Researcher: The target is a bacterial HicA family toxin from a type II toxin-antitoxin system: MPKNIPSLKPKELIKLLEQAGCTFHREGKGDHCLYTREVDGKRRVVPIYMGAREMSPGYVLRIFRQFGFTDEEVESLLS

The starting binder is an antibody Fv, numbered sequentially along each chain: VH: QITLKESGPTLVKPTQTLTLTCTFSGFSLSERFVYVSWIRQPPGKALEWLASIDYDDDKRYNPSLKSRLTVTKDTSKNQVVLTMTNMDPVDTATYYCARGRGTPLKYWGQGTLVTVSS VL: DIQMTQSPSSLSTSVGDRVTITCRASQDIYGFLAWYQQKPGKAPKLLIYDASSLQSGVASRFSGSGSGTDFTFTISSLQPEDVATYFCQQYESKPLTFGQGTKLEIK

A model of the two together, with the target as the first chain:
């Protein structure tokens, strides 16, 4: 597990994902937005729930893992 | 070096409003992911989280006490203020402020005992 | 709210013994759990964060393990200065919640 994962507001998580190379794909079902990341020739599409006032550390971790970030990449991005 | 210190009255009468100030140094509440929490501990009992305020001025309250609590900050003075209304003898506790950065509370003040009695 | 259930409530053991304290969360907190030591009249001191990470300046005889809902705190060889009350705390969701504590004494 990456160290020091904070809770994040939706806009903060989106900014970090965009800085790390994720891009908006389309609006999803409900309050979800779909973002994509290409890494090692693979494209990952991850729905992100935008309706929360704050995203828990557990949710933040799950999102980064679904995009295929390593623990080291997550720690670097959150530093 | 990071330090925090609680200040305010040590004796409060029932129904009065308690106002506590946390004065800190060695960090700023404008630093990313920084938050200050208020936690209390009745004598011989467990810790209870009351409220937090973070670098983005997001305020969070314990739902069981939400109607009685207000937390504010003054970043230029390095202070966080807790106000708790309608104090009762069961609110007698040591009140702490503590600072975390995205995760657990690493830095704690020494605490201040607030006694609520007639 | 996430309730933290800590056991045992008290423990009396000998210097040099291995001490084990457990916390159970009422729902998945992944690894977002801390362990604190508190001595009488003092503020809690952070020992372990993120379930198993040792806070800097904390003795290596302290350790933590677990994930999900079941967590364990261990003192590998109890020292006289370890007499204290120990608390777990989850920070997966608000309200932040603490275990009721384990009072550790030496026989």
């Amino acid at each position: 597990m990456p160290k020091n994962i904070p809770s994040l507001k939706p806009k903060e998580l989106i900014k970090l994902l965009e800085q790390a190379g994720c891009t908006f794909h389309r609006e999803g079902k409900g309050d979800h937005c779909l973002y994509t990341r290409e890494v090692d020739g693979k494209r990952r599409v991850v729905p992100i729930y935008m309706g929360a006032r704050e995203m828990s550390p557990g949710y933040v971790l799950r999102i980064f893992r679904q995009f295929g970030f390593t623990d080291e990449e997550v720690e670097s991005l959150l530093s | 070096q990071i330090t925090l210190k609680e200040s305010g009255p040590t004796l409060v009468k029932p129904t009065q409003t308690l106002t506590l100030t946390c004065t800190f140094s060695g960090f700023s509440l404008s630093e990313r992911f920084v938050y200050v929490s208020w936690i209390r501990q009745p004598p011989g009992k467990a810790l209870e989280w009351l409220a937090s305020i973070d670098y983005d001025d997001d305020k969070r309250y314990n739902p069981s006490l939400k109607s009685r609590l207000t937390v504010t900050k003054d970043t230029s003075k390095n202070q966080v203020v807790l106000t708790m209304t309608n104090m009762d003898p069961v609110d007698t506790a040591t009140y702490y402020c503590a600072r975390g950065r995205g995760t657990p509370l690493k830095y704690w003040g020494q605490g201040t005992l607030v006694t609520v009695s007639s | 709210d996430i309730q933290m259930t800590q056991s045992p409530s008290s423990l009396s053991t000998s210097v040099g013994d291995r001490v084990t304290i457990t916390c159970r969360a009422s729902q998945d907190i992944y690894g977002f759990l801390a362990w604190y030591q508190q001595k009488p009249g003092k503020a809690p001191k952070l020992l372990i964060y993120d379930a198993s990470s040792l806070q800097s300046g904390v003795a290596s005889r302290f350790s933590g393990s677990g994930s999900g809902t079941d967590f364990t705190f261990t003192i590998s060889s109890l020292q006289p200065e370890d007499v204290a009350t120990y608390f777990c705390q989850q920070y997966e969701s608000k309200p932040l919640t603490f275990g009721q504590g384990t009072k550790l004494e030496i026989k």

Where does it sit?

Modeller: Every structure and binding outcome here is a computed prediction, not a measurement. I label binder residues heavy or light; the rest are the target's.

Heavy CDR2 faces a charged patch of Lys9, Glu12, Arg53 and Glu54, and light Lys94 also pairs with Glu54. Heavy Phe33 rests against Pro6, Leu8 and Leu78, and heavy CDR3 lies by Asn4. The light chain covers the target's N-terminus and the helix beginning at Pro57.

Researcher: Characterise the effect of heavy Gly102Lys on binding.

Modeller: Very favourable: predicted binding improves greatly. Glycine at this CDR3 position only grazes Ile5 and Pro6. Lysine lies against Asn4 and Pro6 and hydrogen-bonds to the Leu78 backbone. Its long hydrocarbon stem and amine tip probably supply packing and reach that glycine lacks. This becomes the working design.

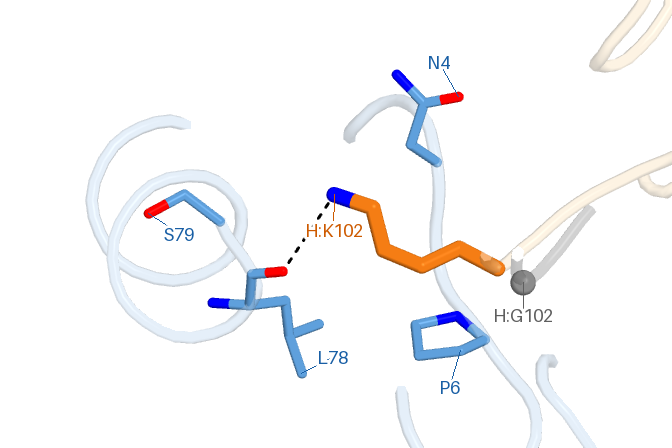
Heavy Gly102Lys, with the old side chain gray, the new one orange, and target Asn4, Pro6, Leu78 and Ser79 blue. These views use one predicted model apiece and draw its polar contacts as dashes; the text follows the consensus of the predictions, so the two can differ.

Researcher: Does heavy Arg60Tyr + heavy Thr103Ser improve affinity?

Modeller: Yes, predicted affinity improves, and both swaps carry forward. In CDR2, heavy Arg60 forms a salt bridge with Glu54 and bonds to the Arg53 backbone, but brings its positive charge close to Arg53's. Tyrosine still lies against both and hydrogen-bonds to Glu54, plausibly relieving repulsion. Heavy Ser103 largely gives up threonine's contact with Asn4. Neither swap can take sole credit.

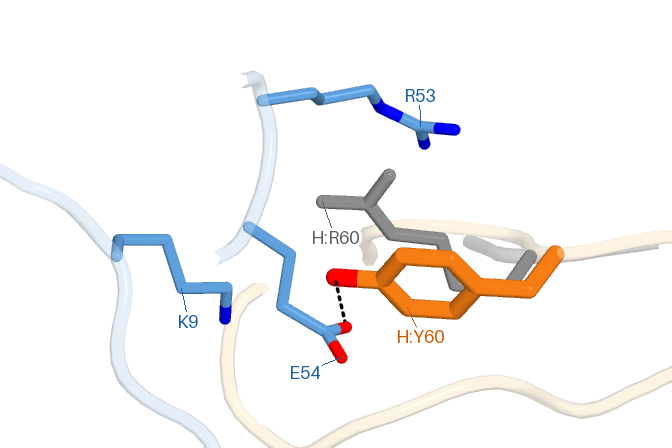
Heavy Arg60Tyr beside target Lys9, Arg53 and Glu54.

Researcher: What would you expect from heavy Tyr60His + light Gly31Val?

Modeller: I would expect weaker binding. The smaller histidine only brushes Arg53 and Glu54 and loses the hydrogen bond. In CDR1, light Val31 makes fuller contact with Met1 than glycine does, but light Phe32 and light Asp50 lose theirs, so either swap may contribute.

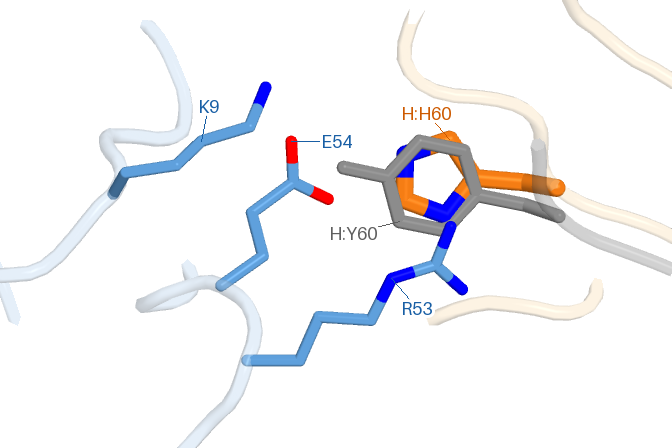
Heavy Tyr60His with target Lys9, Arg53 and Glu54.

Researcher: Predict how heavy Tyr60Asn + light Lys94Thr affects complex formation.

Modeller: It is predicted to be strongly disfavoured. Asparagine hydrogen-bonds to Arg53 but lacks tyrosine's packing and its bond to Glu54. Threonine in light CDR3 loses the salt bridge to Glu54. Stripping that glutamate of both partners is a likely cause.

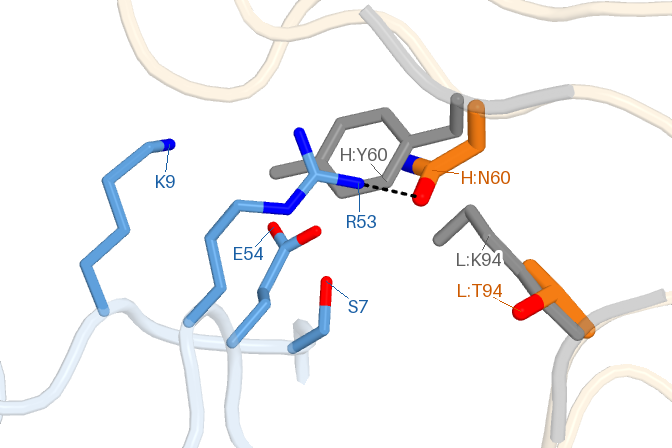
Heavy Tyr60Asn + light Lys94Thr near target Ser7, Lys9, Arg53 and Glu54.

Researcher: Is light Asp50Trp + light Glu92Leu an improvement on the working design?

Modeller: No, it is predicted to be a large step backward. Light Asp50, in CDR2, touches Met1 and bonds to the Asn4 backbone, while light Glu92, in CDR3, bonds to Ser56 and the Gly58 backbone. Neither replacement accepts hydrogen bonds as a carboxylate does, which may explain the loss. The variant cannot be placed reliably, so its contacts are unknown.

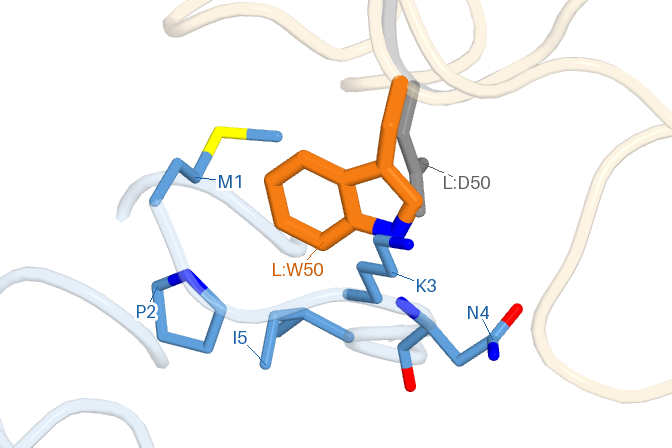
Light Asp50Trp laid onto the earlier design's pose, with target Met1 through Ile5.

Researcher: How does binding shift, if at all, with light Phe32Leu?

Modeller: Predicted binding shifts downward. This CDR1 phenylalanine spans Met1, Ile5, Pro57 and Gly58, whereas leucine retains only Pro57. Hydrophobicity alone seems insufficient: a broad ring can reach both the N-terminus and the helix.

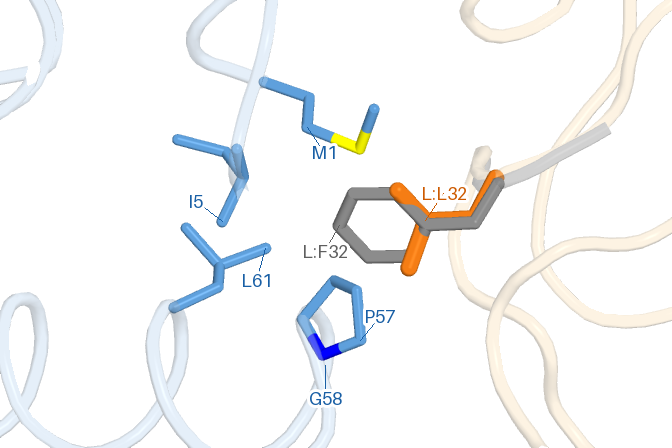
Light Phe32Leu among target Met1, Ile5, Pro57, Gly58 and Leu61.

Researcher: What is the effect of heavy Tyr60Asn + heavy Lys102Phe?

Modeller: Very unfavourable: predicted binding suffers greatly. No dependable arrangement of the complex emerges, so I can only reason from what is removed. Asparagine lacks the ring that covers Arg53 and Glu54, and phenylalanine cannot supply lysine's hydrogen bond to Leu78.

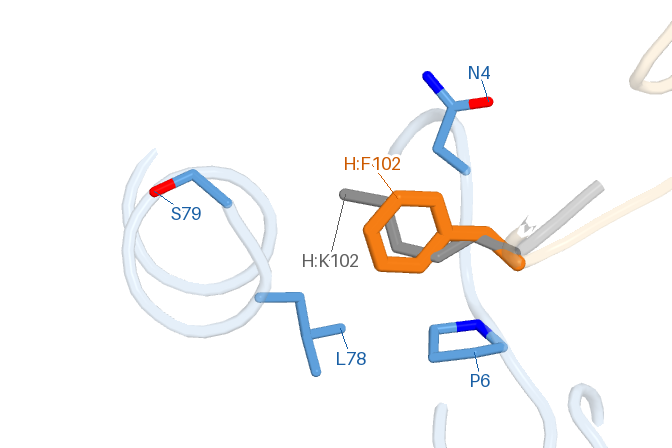
Heavy Lys102Phe overlaid on the earlier design's pose, with target Asn4, Pro6, Leu78 and Ser79.

Researcher: Does heavy Lys102Gly + heavy Ser103Thr raise affinity?

Modeller: No, computed affinity drops sharply. This trial restores the starting heavy CDR3. Glycine merely skims Pro6, losing Asn4 and Leu78, and threonine loses serine's faint touch on Asn4. A new bond from heavy Arg32 to the Ser79 backbone does not compensate. Given the first trial, the missing lysine is probably the main cost.

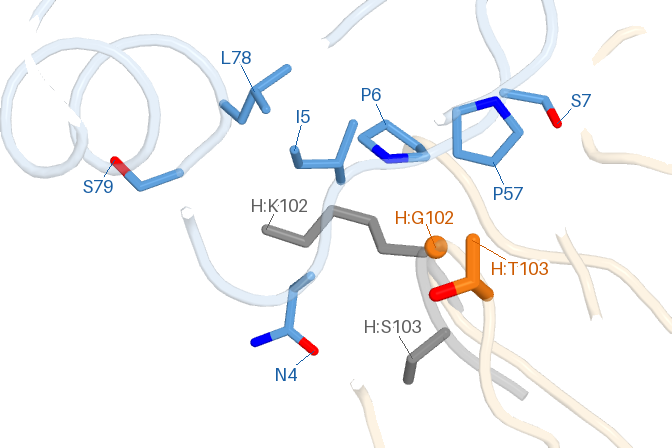
Heavy Lys102Gly + heavy Ser103Thr with target residues including Asn4, Pro6, Leu78 and Ser79.

Researcher: What might heavy Phe33Val + heavy Ser103Ala do to binding strength?

Modeller: It is expected to weaken it considerably. In CDR1, heavy Phe33 sits against Pro6 and Leu8, while the shorter valine finds no lasting contact. Alanine loses serine's marginal contact with Asn4. Heavy Tyr60 also loses its bond to Glu54, and heavy Asp58 its packing against Lys9, suggesting the disturbance spreads into CDR2.

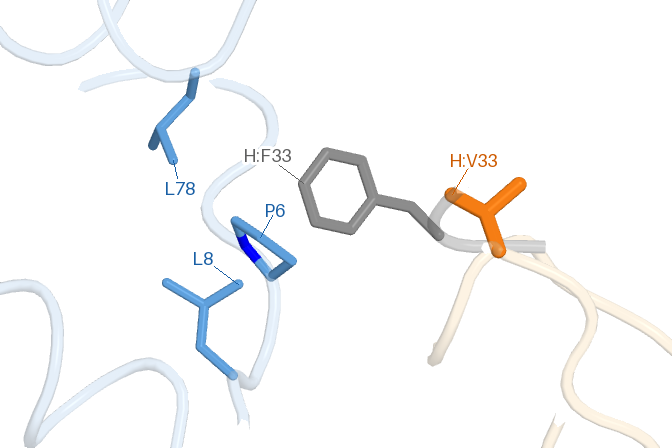
Heavy Phe33Val facing target Pro6, Leu8 and Leu78.

Researcher: What is the prediction for complex formation with heavy Arg32Lys + light Phe32Arg?

Modeller: It is predicted to be heavily disfavoured. The heavy CDR1 swap loses only a glancing contact with Leu16. Light Arg32 keeps Ile5 and Pro57 but loses Met1 and Gly58, and light Asp50 also comes off Met1. A flexible, charged side chain probably suits this largely nonpolar patch poorly, though the trial does not separate the swaps.

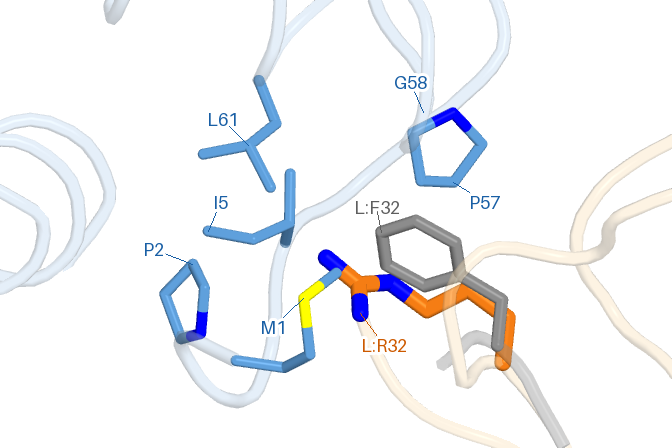
Light Phe32Arg with target residues including Met1, Ile5, Pro57 and Gly58.

Researcher: Is heavy Gly100Ser + light Tyr30Met an improvement on the working design?

Modeller: Yes, a predicted improvement, and both swaps are kept. In CDR1, light Tyr30 touches Gly58 and hydrogen-bonds to Arg62. Methionine trades that bond for packing along Gly58, Leu61 and Arg62, perhaps because it can bend to follow the helix.

Neither residue at heavy position 100 holds a target contact, but an indirect effect is possible. Elsewhere, heavy Tyr35 gains a bond to Glu54 and heavy Tyr55 settles against Glu12, although heavy Asp54 nears the like-charged Glu54 and heavy Asp58 loses packing against Lys9.

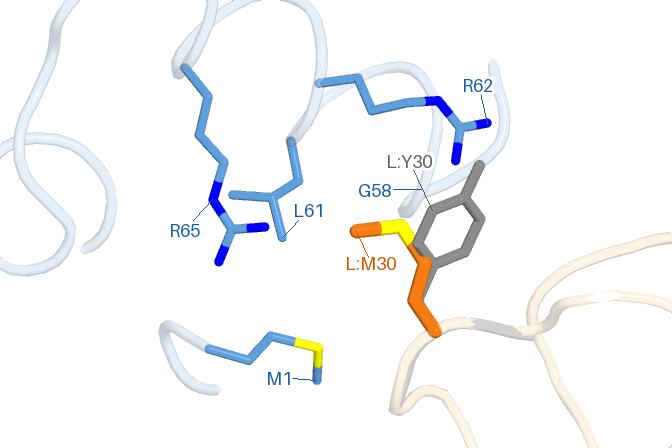
Light Tyr30Met with target Met1, Gly58, Leu61, Arg62 and Arg65.

Researcher: Which way, if any, does binding shift with heavy Tyr60Asp?

Modeller: Modelled binding shifts steeply downward. Aspartate forms a salt bridge with Arg53, as heavy Asp58 now does too, but it sits near negative Glu54 and loses tyrosine's packing and hydrogen bond. With opposite charges side by side on the target, either charge here seems to meet a repelling neighbour.

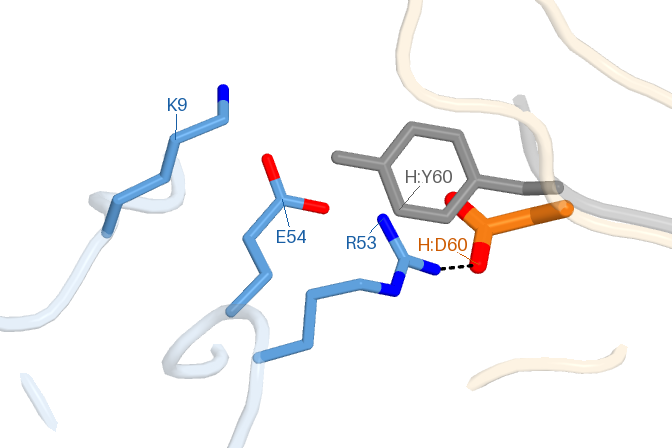
Heavy Tyr60Asp beside target Lys9, Arg53 and Glu54.

Researcher: Characterise heavy Phe33Val on its own.

Modeller: Very unfavourable: predicted binding suffers badly. Valine only grazes Pro6 and Ser7, where the ring rests on Pro6 and Leu8. Heavy Arg32 gains a salt bridge with Glu12 without making up the difference. This swap is therefore costly even with heavy Ser103 intact, probably because valine is too short.

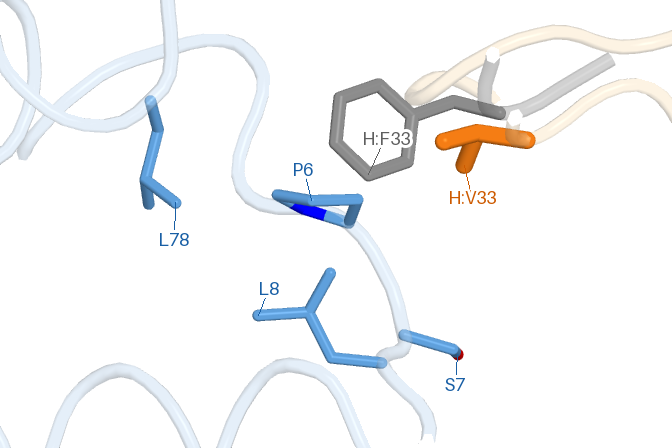
Heavy Phe33Val with target Pro6, Ser7, Leu8 and Leu78.

Researcher: Does heavy Tyr60Gln improve affinity?

Modeller: No, predicted affinity drops. Glutamine preserves a hydrogen bond to Glu54 but not the packing against Arg53 and Glu54. That suggests tyrosine's ring contributes something beyond positioning its hydroxyl.

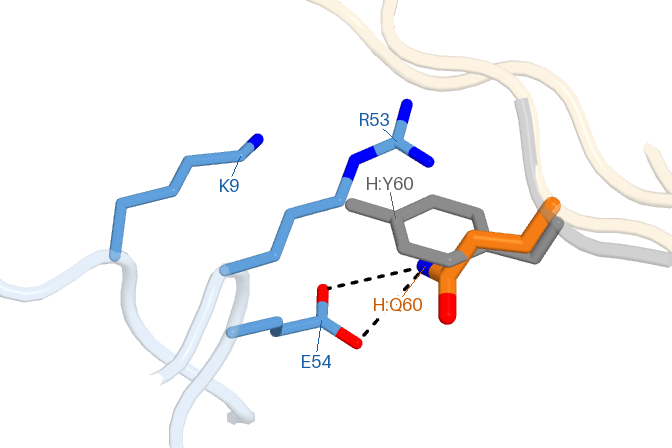
Heavy Tyr60Gln near target Lys9, Arg53 and Glu54.

Researcher: What would you expect from light Met30Gly + light Lys94Arg?

Modeller: I would expect much weaker binding. Glycine gives up methionine's contacts with Gly58, Leu61 and Arg62, while arginine maintains lysine's salt bridge to Glu54. The uncovered helix is the likelier cause, although neither swap is tried alone.

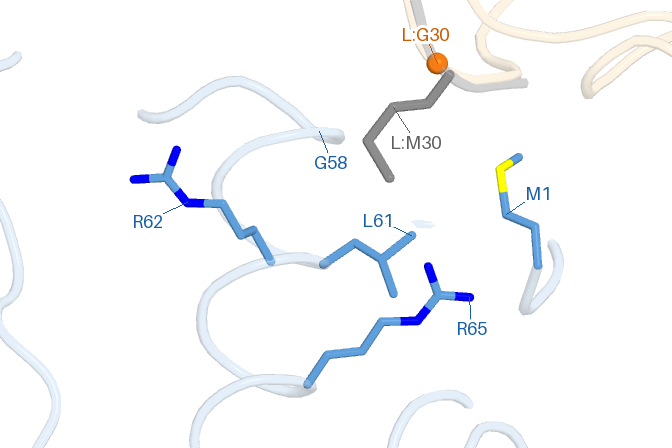
Light Met30Gly with target Met1, Gly58, Leu61, Arg62 and Arg65.

Researcher: Predict the outcome of light Phe32Trp + light Asp50Ser.

Modeller: Complex formation is predicted to be disfavoured. Tryptophan reaches the same residues as phenylalanine. Serine loses aspartate's bond to the Asn4 backbone and only brushes Met1, Lys3 and Asn4, though light Tyr49 gains contact with Asn4. The contacts point to the serine, but a cost from the larger ring cannot be excluded.

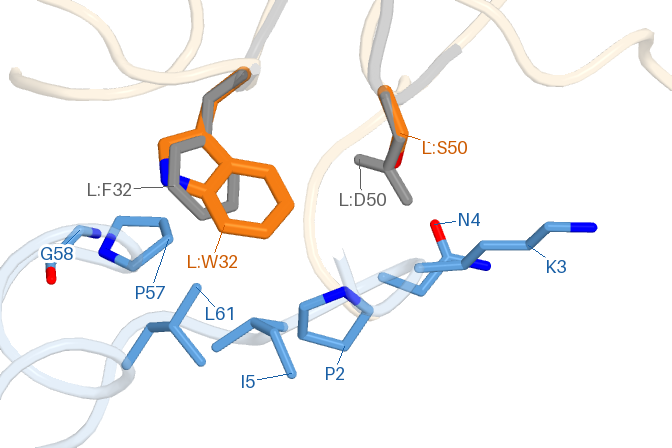
Light Phe32Trp + light Asp50Ser with target residues including Lys3, Asn4, Ile5, Pro57 and Gly58.

Researcher: Which design comes out best overall?

Modeller: The one carrying heavy Arg60Tyr + heavy Gly100Ser + heavy Gly102Lys + heavy Thr103Ser + light Tyr30Met. It is predicted to bind far better than the start, with a confidently modelled interface.

Its sequence is: VH: QITLKESGPTLVKPTQTLTLTCTFSGFSLSERFVYVSWIRQPPGKALEWLASIDYDDDKYYNPSLKSRLTVTKDTSKNQVVLTMTNMDPVDTATYYCARSRKSPLKYWGQGTLVTVSS VL: DIQMTQSPSSLSTSVGDRVTITCRASQDIMGFLAWYQQKPGKAPKLLIYDASSLQSGVASRFSGSGSGTDFTFTISSLQPEDVATYFCQQYESKPLTFGQGTKLEIK

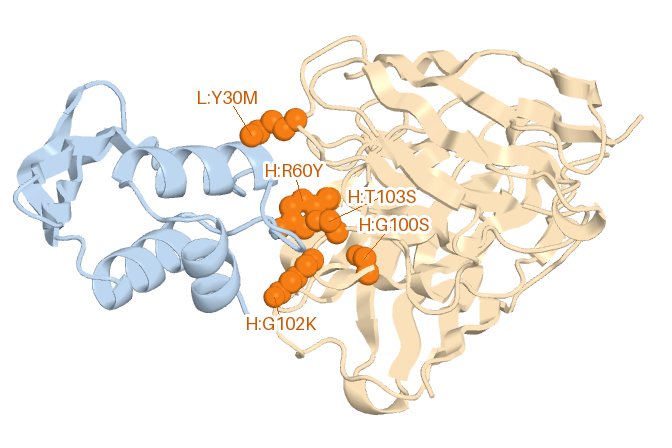
The whole final complex, with the target pale blue, the binder pale orange, and side chains that differ from the start as orange spheres.

Researcher: What does this target want from a binder?

Modeller: The predictions favour side chains large enough to lie across its surface. Single swaps support lysine at heavy 102, running past Asn4 and Pro6 to the Leu78 backbone, and tyrosine at heavy 60, a neutral, hydrogen-bonding ring over Arg53 and Glu54. They also support phenylalanine at heavy 33, against Pro6 and Leu8, and at light 32, between the N-terminus and the helix.

Paired swaps suggest, less firmly, a flexible hydrophobic residue at light 30, hydrogen-bond acceptors at light 50 and light 92, and a positive charge at light 94 for Glu54.

The predictions argue against shrinking the aromatic contacts, leaving glycine at heavy 102 or light 30, putting charge at heavy 60 or light 32, and replacing both of those light-chain carboxylates with hydrophobic groups. At heavy 60, neither a salt bridge nor a hydrogen bond appears to make up for lost packing.